Student: How does an antibody cover a helical surface where greasy leucines and methionines lie close to charged arginines, lysines and glutamates? That is the problem posed by this aspartyl-phosphate phosphatase Spo0E family protein from Eubacteriales.

The target sequence: MSKELMYILITKMHLRLNDLIEKNNFDLLNEEVLHYSQRLDKILSLYNRIVQRDKTYAFSLSHLNKAARCN

The starting antibody Fv: VH: QVQLVQSGAEVKKPGASVKVSCKAFGYTSTDSSSHWVRQAPGQGLEWVGWIGPYRGKTNYAQKFQGRVTMTRDTSISTAYMELSRLRSDDTAVYYCARESDSDDEDDNEYYWGQGTMVTVSS VL: DIQMTQSPSSVSASVGDRVTIACRASQSIWFDLNWYQQRPGKAPQLLIYAYFILQSGVPSRFSGSGSGTDFTLTINSLQPEDFATYYCQQEYSYPSTFGGGTKLEIK

A model of the two together, with the target as the first chain:
């Protein structure tokens, strides 16, 4: 799954959520607002796990490279 | 392991009412909404309505306004849909569907009940 | 209300084929589109949400694309278990609405 496409999606979902909040008179407990916010949270969690996996891999690779240079 | 179990098939006469139940098992308190969708024999899916998990506010498709009531009892994890003044064209399988609030990547975004056949005949 | 129009209404295809199914919204739904698969006698199952994200457990031969009003479900290398009816659904605004369905039949 493309991280770039997911980042674009998340950005647009934030814009949509702000629009829904405004349309519903800033009632954050409005059922549409709440429902959409929960969808965004799930997609953010998915994205963060993908990003964290890549960070862990890059960190591990960097660690191995440092160890190889010291040896 | 989330499962939605719906009440059994019903046969009703025109003008009667039907109340279908949808009980959640393995449900976490993070599920946020319940949808009801129906399907007449050989036809497509039709959204009936939705009940929100917090205030219990409902949204019904226009054709069901005034005839459908969606409720829930959170103490037994059960959602209900009641349809009144039944007509023969209300004959359909009625499905409940609930969103999962789990962030487990192996979890489904939606869980569906097995369906409840409601037959309206004279 | 936002109308969802699917095409074609049915398609005949062989195992191994590539099939595309179109879904068009009567107004922009941004990215709030789901695809469902329904096998005969079974409840619908979610395939794709947010127009392109595969639900966990869905084979990678399924993909979604599009934007705004025009969306496409693609099945690459069709398998015997893929013969089913497919529905799109918008969740941009209430009432939520489904497309009319596309029945995929074995040729």
């Amino acid at each position: 799954m493309s991280k770039e496409l997911m980042y674009i999606l998340i950005t647009k979902m934030h814009l949509r959520l702000n629009d829904l909040i405004e349309k519903n008179n800033f009632d954050l407990l409005n059922e549409e607002v709440l429902h959409y916010s929960q969808r965004l949270d799930k997609i953010l969690s998915l994205y963060n796990r993908i990003v964290q996996r890549d960070k862990t891999y890059a960190f591990s690779l960097s660690h191995l490279n440092k160890a190889a240079r010291c040896n | 392991q989330v499962q939605l179990v719906q009440s059994g098939a019903e046969v009703k006469k025109p003008g009667a009412s039907v109340k279908v139940s949808c009980k959640a098992f393995g449900y976490t308190s993070t599920d946020s909404s319940s949808h009801w969708v129906r399907q007449a024999p050989g036809q497509g899916l039709e959204w009936v309505g939705w009940i929100g998990p917090y205030r219990g506010k409902t949204n019904y498709a226009q054709k069901f306004q005034g005839r459908v009531t969606m409720t829930r009892d959170t103490s037994i994890s059960t959602a209900y849909m009641e349809l009144s003044r039944l007509r023969s064209d209300d004959t359909a399988v009625y499905y409940c569907a609930r969103e999962s609030d789990s962030d487990d990547e192996d979890d489904n975004e939606y869980y569906w009940g097995q369906g409840t056949m409601v037959t309206v005949s004279s | 209300d936002i109308q969802m129009t699917q095409s074609p209404s049915s398609v005949s295809a062989s195992v191994g084929d590539r099939v595309t199914i179109a879904c068009r919204a009567s107004q922009s739904i941004w990215f709030d589109l789901n695809w469902y698969q329904q096998r005969p006698g079974k409840a619908p199952q979610l395939l794709i949400y947010a127009y392109f994200i595969l639900q966990s457990g869905v084979p990678s031969r399924f993909s979604g694309s599009g934007s705004g009003t025009d969306f496409t479900l693609t099945i690459n290398s069709l398998q015997p278990e893929d013969f089913a009816t497919y529905y799109c659904q918008q969740e941009y605004s209430y009432p939520s609405t489904f497309g009319g369905g596309t029945k995929l039949e074995i040729k």

Tutor: Burying nonpolar surface generally helps, while burying a charge without a partner is costly. Every structure and outcome here is predicted by a model, with no binding measurement behind it. Binder residues carry HC or LC, for heavy or light chain, and unprefixed residues are the target's. Numbering is sequential along each chain.

At the start, LC F31 and LC F52 cover the nonpolar patch around L9, HC W50 lies against H35, and binder carboxylates pair with R39, K42 and R49. Each candidate is built on the best design so far, the reference, and compared with it.

Student: What happens with LC I53T and LC S93R?

Tutor: This candidate scores below the start, which remains the reference. LC I53 in CDR-L2 rests on M1, while LC S93 has no steady partner. The mutant cannot be placed reliably on the target, so there are no new contacts to explain the drop.

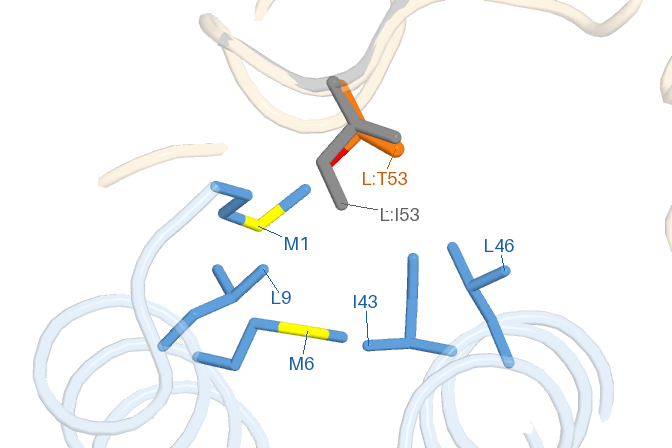
LC I53T near target M1, M6, L9, I43 and L46, with the old side chain gray, the new one orange and target residues blue. In every panel, a dashed line is a polar contact in that particular model; the description keeps to bonds found in a majority of the models.

Student: And HC D101T with LC A50L?

Tutor: It scores above the reference and replaces it. In CDR-L2, LC A50 reaches only L9, whereas leucine also reaches M13 and I43, plausibly filling a nonpolar gap between helices. HC position 101 in CDR-H3 goes from grazing K42 to grazing Q38 as well. The leucine offers the clearer explanation, though the mutations come together.

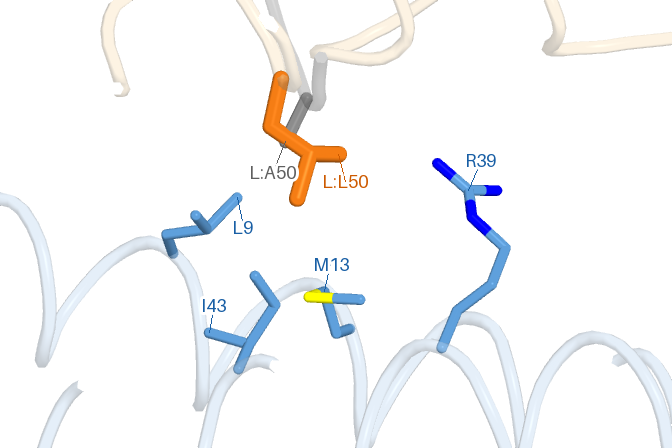
LC A50L among target L9, M13, R39 and I43.

Student: How about HC E109F and LC Y92F?

Tutor: The pair scores above the reference, and both are carried forward. HC E109 only brushes R39 and K42 in the reference, while phenylalanine lies against K42, I43 and L46. A ring may suit this spot because even lysine has a long hydrocarbon stem. LC F92 keeps the tyrosine's packing and backbone hydrogen bond with R16. Elsewhere, HC D106 gains a salt bridge to K42.

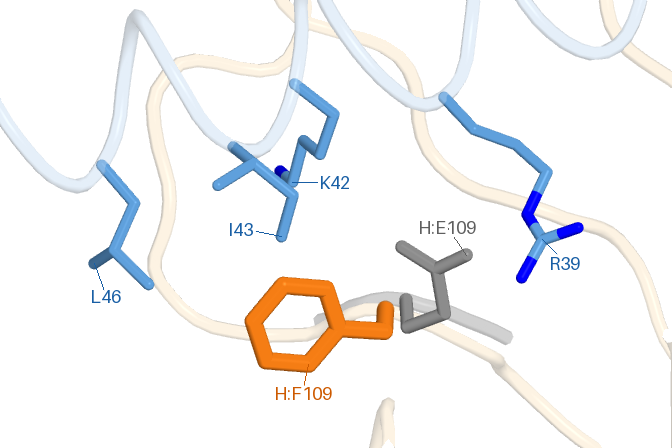
HC E109F beside target R39, K42, I43 and L46.

Student: What do HC W50D and HC P53K do?

Tutor: They score about level with the reference and are not kept. In CDR-H2, aspartate gives up the tryptophan's contact with H35, and lysine trades the proline's packing on H35 and Q38 for a backbone hydrogen bond to E31. HC Y54 picks up contacts with H35 and E31, which may offset the losses.

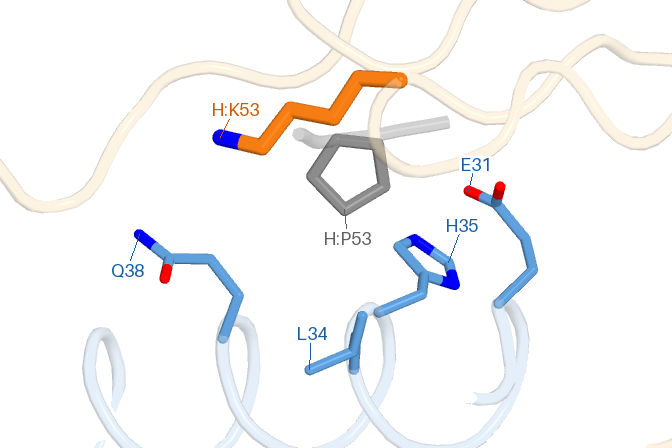
HC P53K with target E31, L34, H35 and Q38.

Student: What about HC D31N plus HC N59L?

Tutor: That scores above the reference and becomes the new one. HC N31 in CDR-H1 keeps the aspartate's backbone hydrogen bond to Q38, and HC L59 skims E32, where asparagine has no steady contact. Further off, HC P53 and HC Y54 engage E31, and R39 exchanges its salt bridge with LC D32 for one with HC E99. The mutated residues' own contacts explain little of the gain.

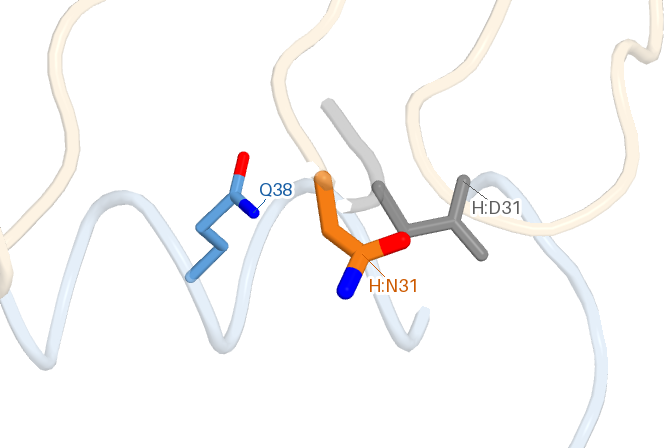
HC D31N next to target Q38.

Student: Suppose the mutations are HC G52R and HC Y110E.

Tutor: Then the candidate scores below the reference. Arginine leans on E31, which glycine hardly reaches, but HC Y54 and HC G56 lose their backbone hydrogen bonds to that residue. In CDR-H3, glutamate drops the tyrosine's hydrogen bond to R39 and finds no steady partner. Both new charges look complementary, yet neither makes a salt bridge.

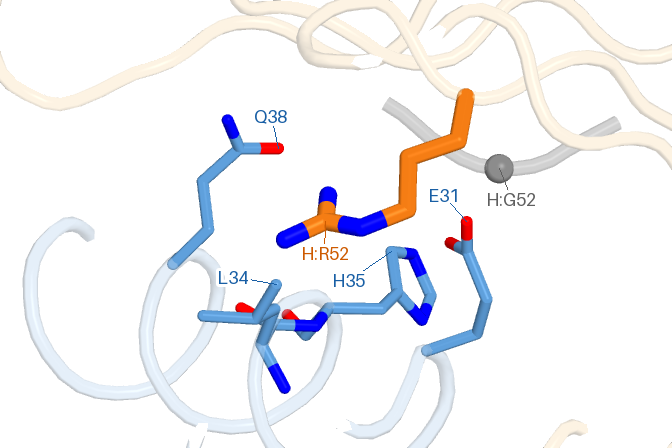
HC G52R near target E31, L34, H35 and Q38.

Student: Where do HC T101Y and HC D103Q land?

Tutor: Below the reference. Tyrosine still touches Q38 but lacks the threonine's backbone hydrogen bond to K42, and the HC D106 salt bridge to K42 goes too. Glutamine reaches S45, where aspartate has no lasting contact. A looser hold on K42 may outweigh that addition.

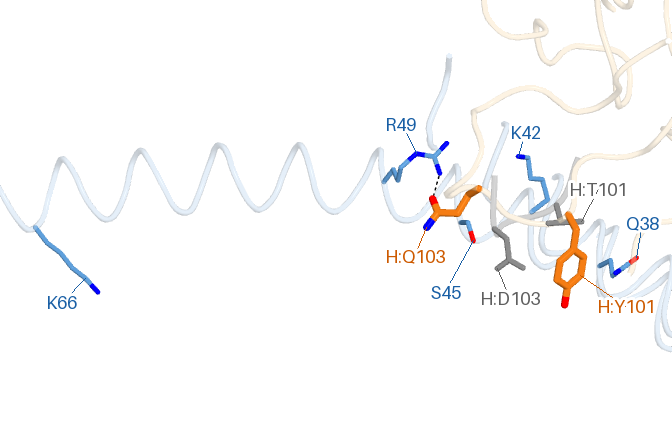
HC T101Y and HC D103Q with target Q38, K42, S45 and R49.

Student: And HC S102T together with LC F31I?

Tutor: This one also scores below the reference. Threonine touches D41 just as serine does. In CDR-L1, isoleucine retains L9 and K12 but loses the ring's contact with M13. The shorter reach could matter, although the HC D106 salt bridge disappears here as well.

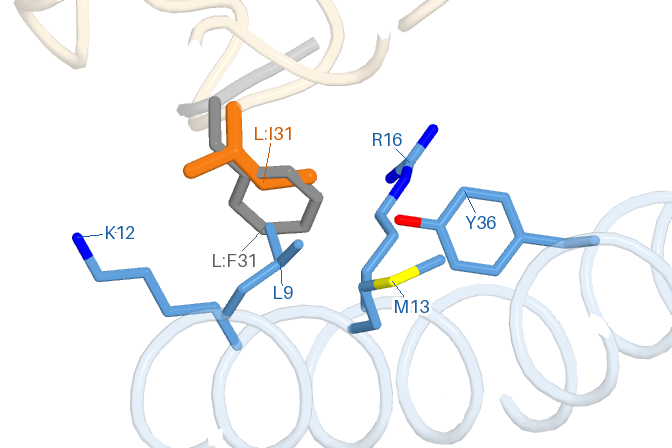
LC F31I beside target L9, K12, M13, R16 and Y36.

Student: What comes of HC W50T and LC Y51I?

Tutor: The candidate scores far below the reference. Threonine loses the tryptophan's packing on H35, and isoleucine loses the tyrosine's faint touch on L5. LC F52 also lets go of L5, and LC W30 of L15. Since the earlier candidate with HC W50D holds level, losing the tryptophan is an incomplete explanation, and disturbed light chain packing may contribute.

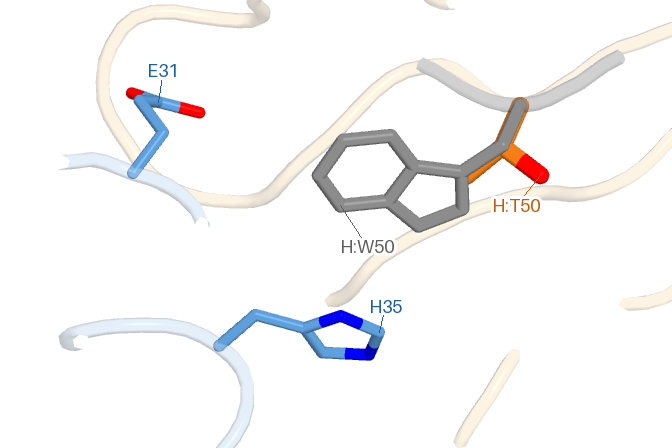
HC W50T with target E31 and H35.

Student: How do HC H35W and HC G52H fare?

Tutor: They score about the same as the reference, which stays. HC W35 loses the histidine's marginal contact with R39. HC H52 goes well beyond glycine, touching E31, L34 and target H35 and hydrogen bonding to Q38. However, HC P53 loses its packing on E31 and target H35, so the loop seems to be exchanging contacts with little net benefit.

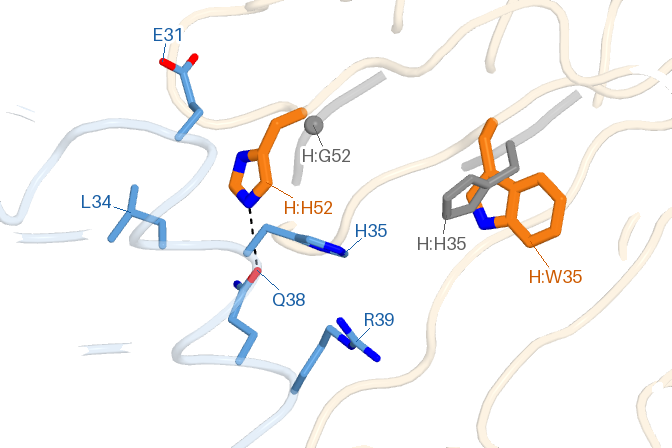
HC G52H and HC H35W among target E31, L34, H35, Q38 and R39.

Student: What about HC S32T with HC E99Q?

Tutor: That pair scores below the reference. HC position 32 grazes Q38 either way. Glutamine keeps the glutamate's hydrogen bond to H35 but, being neutral, touches R39 without a salt bridge. The HC D106 bridge to K42 is also lost, so either missing charge pair could contribute.

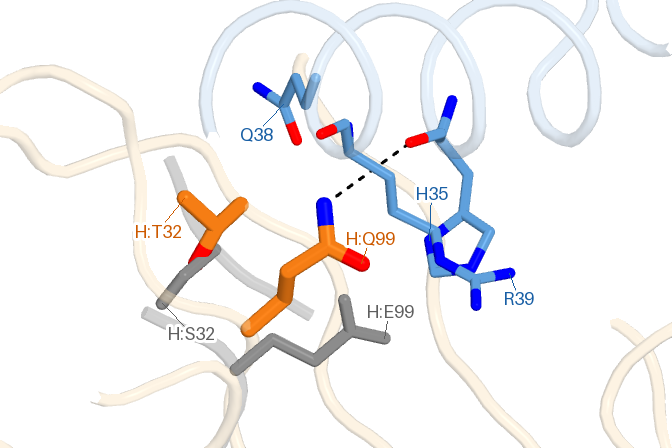
HC E99Q and HC S32T near target H35, Q38 and R39.

Student: And HC S100W with LC F52Y?

Tutor: It scores far below the reference. Tryptophan loses the serine's hydrogen bond to K42, and HC T101 and HC D106 lose bonds to that lysine too. Tyrosine keeps M1 and L5 and hydrogen bonds to the backbone of M6, but gives up the phenylalanine's packing on M6 and L9. Crowding around K42 and a hydroxyl on a greasy patch are both plausible costs.

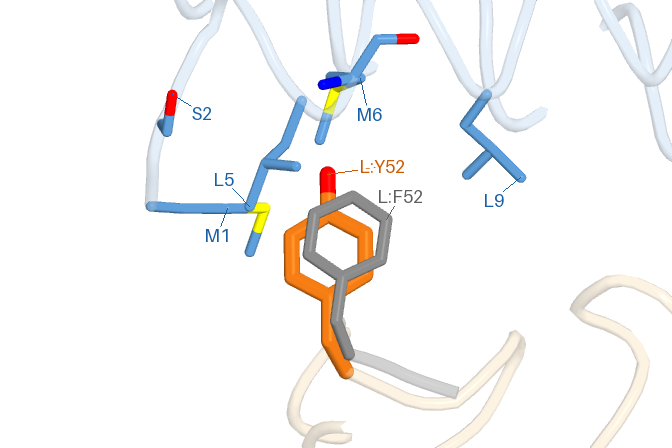
LC F52Y beside target M1, S2, L5, M6 and L9.

Student: What is the result of HC Y54F and HC E99L?

Tutor: Roughly a tie, so the reference stands. Phenylalanine loses the tyrosine's hydrogen bonds to Q38 and N65, keeps L34 and adds L29. Leucine replaces the glutamate's polar bonds with packing against H35, Q38 and R39. The salt bridge from HC E99 therefore looks dispensable in this setting, perhaps because nonpolar contact compensates.

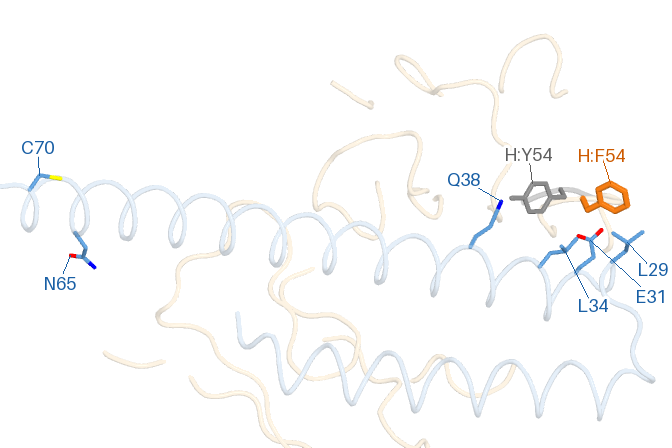
HC Y54F with target L29, E31, L34, Q38 and N65.

Student: How does HC E99M with LC E91R compare?

Tutor: It scores far below the reference. Both original glutamates form salt bridges with R39, and the mutant has no trustworthy placement to inspect. My inference is that removing both acids while putting a positive charge near R39 is much harder to tolerate than replacing only HC E99.

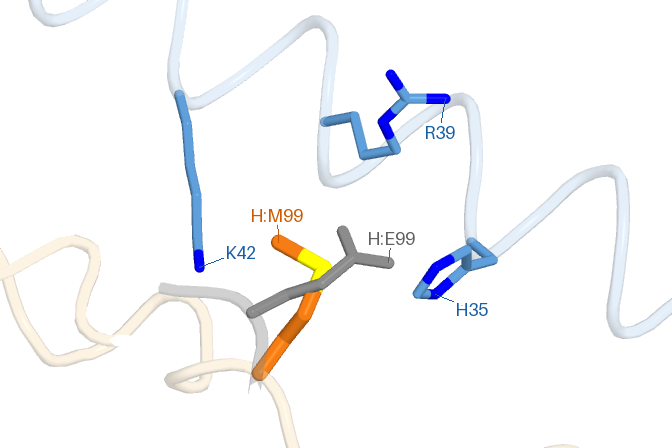
HC E99M near target H35, R39 and K42.

Student: What do HC S102P and LC L50A give?

Tutor: A candidate that scores below the reference. Proline keeps the serine's contact with D41 and adds Q38 and K42, but the surrounding hydrogen bonds to K42 rearrange, and some vanish. Alanine withdraws from M13 and I43, leaving only L9. That fits the earlier gain with leucine, though again a second mutation clouds the comparison.

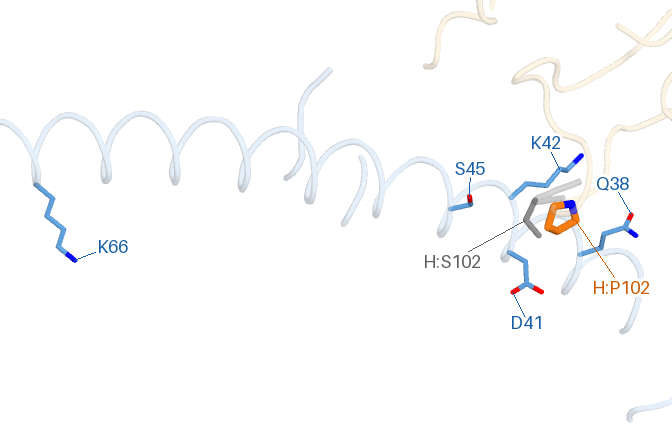
HC S102P among target Q38, D41, K42 and S45.

Student: Which design is best overall?

Tutor: The reference carrying HC D31N, HC N59L, HC D101T, HC E109F, LC A50L and LC Y92F. It scores far above the start, and its interface is predicted with moderate confidence.

Its sequence: VH: QVQLVQSGAEVKKPGASVKVSCKAFGYTSTNSSSHWVRQAPGQGLEWVGWIGPYRGKTLYAQKFQGRVTMTRDTSISTAYMELSRLRSDDTAVYYCARESTSDDEDDNFYYWGQGTMVTVSS VL: DIQMTQSPSSVSASVGDRVTIACRASQSIWFDLNWYQQRPGKAPQLLIYLYFILQSGVPSRFSGSGSGTDFTLTINSLQPEDFATYYCQQEFSYPSTFGGGTKLEIK

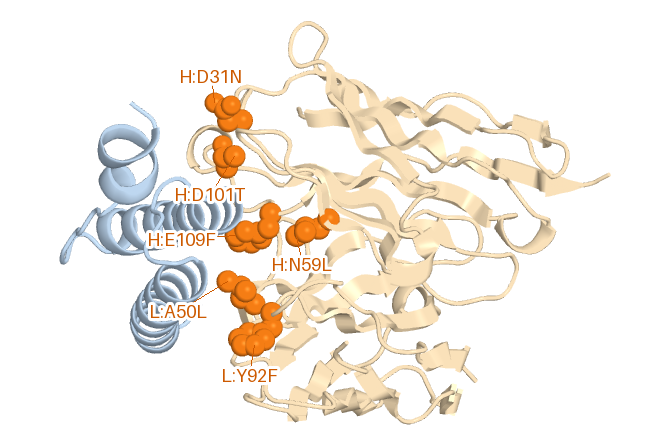
The whole final complex, with the target pale blue, the binder pale orange and side chains that differ from the start as orange spheres.

Student: So what does this target want from a binder?

Tutor: The predictions favor substantial nonpolar side chains over its greasy surface: LC F31, LC L50 and LC F52 around L9, and HC F109 against K42 and L46, with LC W30 and LC F92 covering R16. They also favor polar partners for its charges. LC E91, HC E99 and HC Y110 meet R39, while small HC S100 and HC T101 join acidic HC D106 around K42. CDR-H2 holds E31 largely through backbone hydrogen bonds, with HC W50 and HC P53 against H35.

Because the mutations come in pairs, each preference is an inference. With that caution, the predictions argue against trimming the light chain's nonpolar residues or making them more polar, putting bulky rings at HC positions 100 and 101, and facing R39 with a positive charge. They favor added contacts that leave the hold on E31, R39 and K42 in place.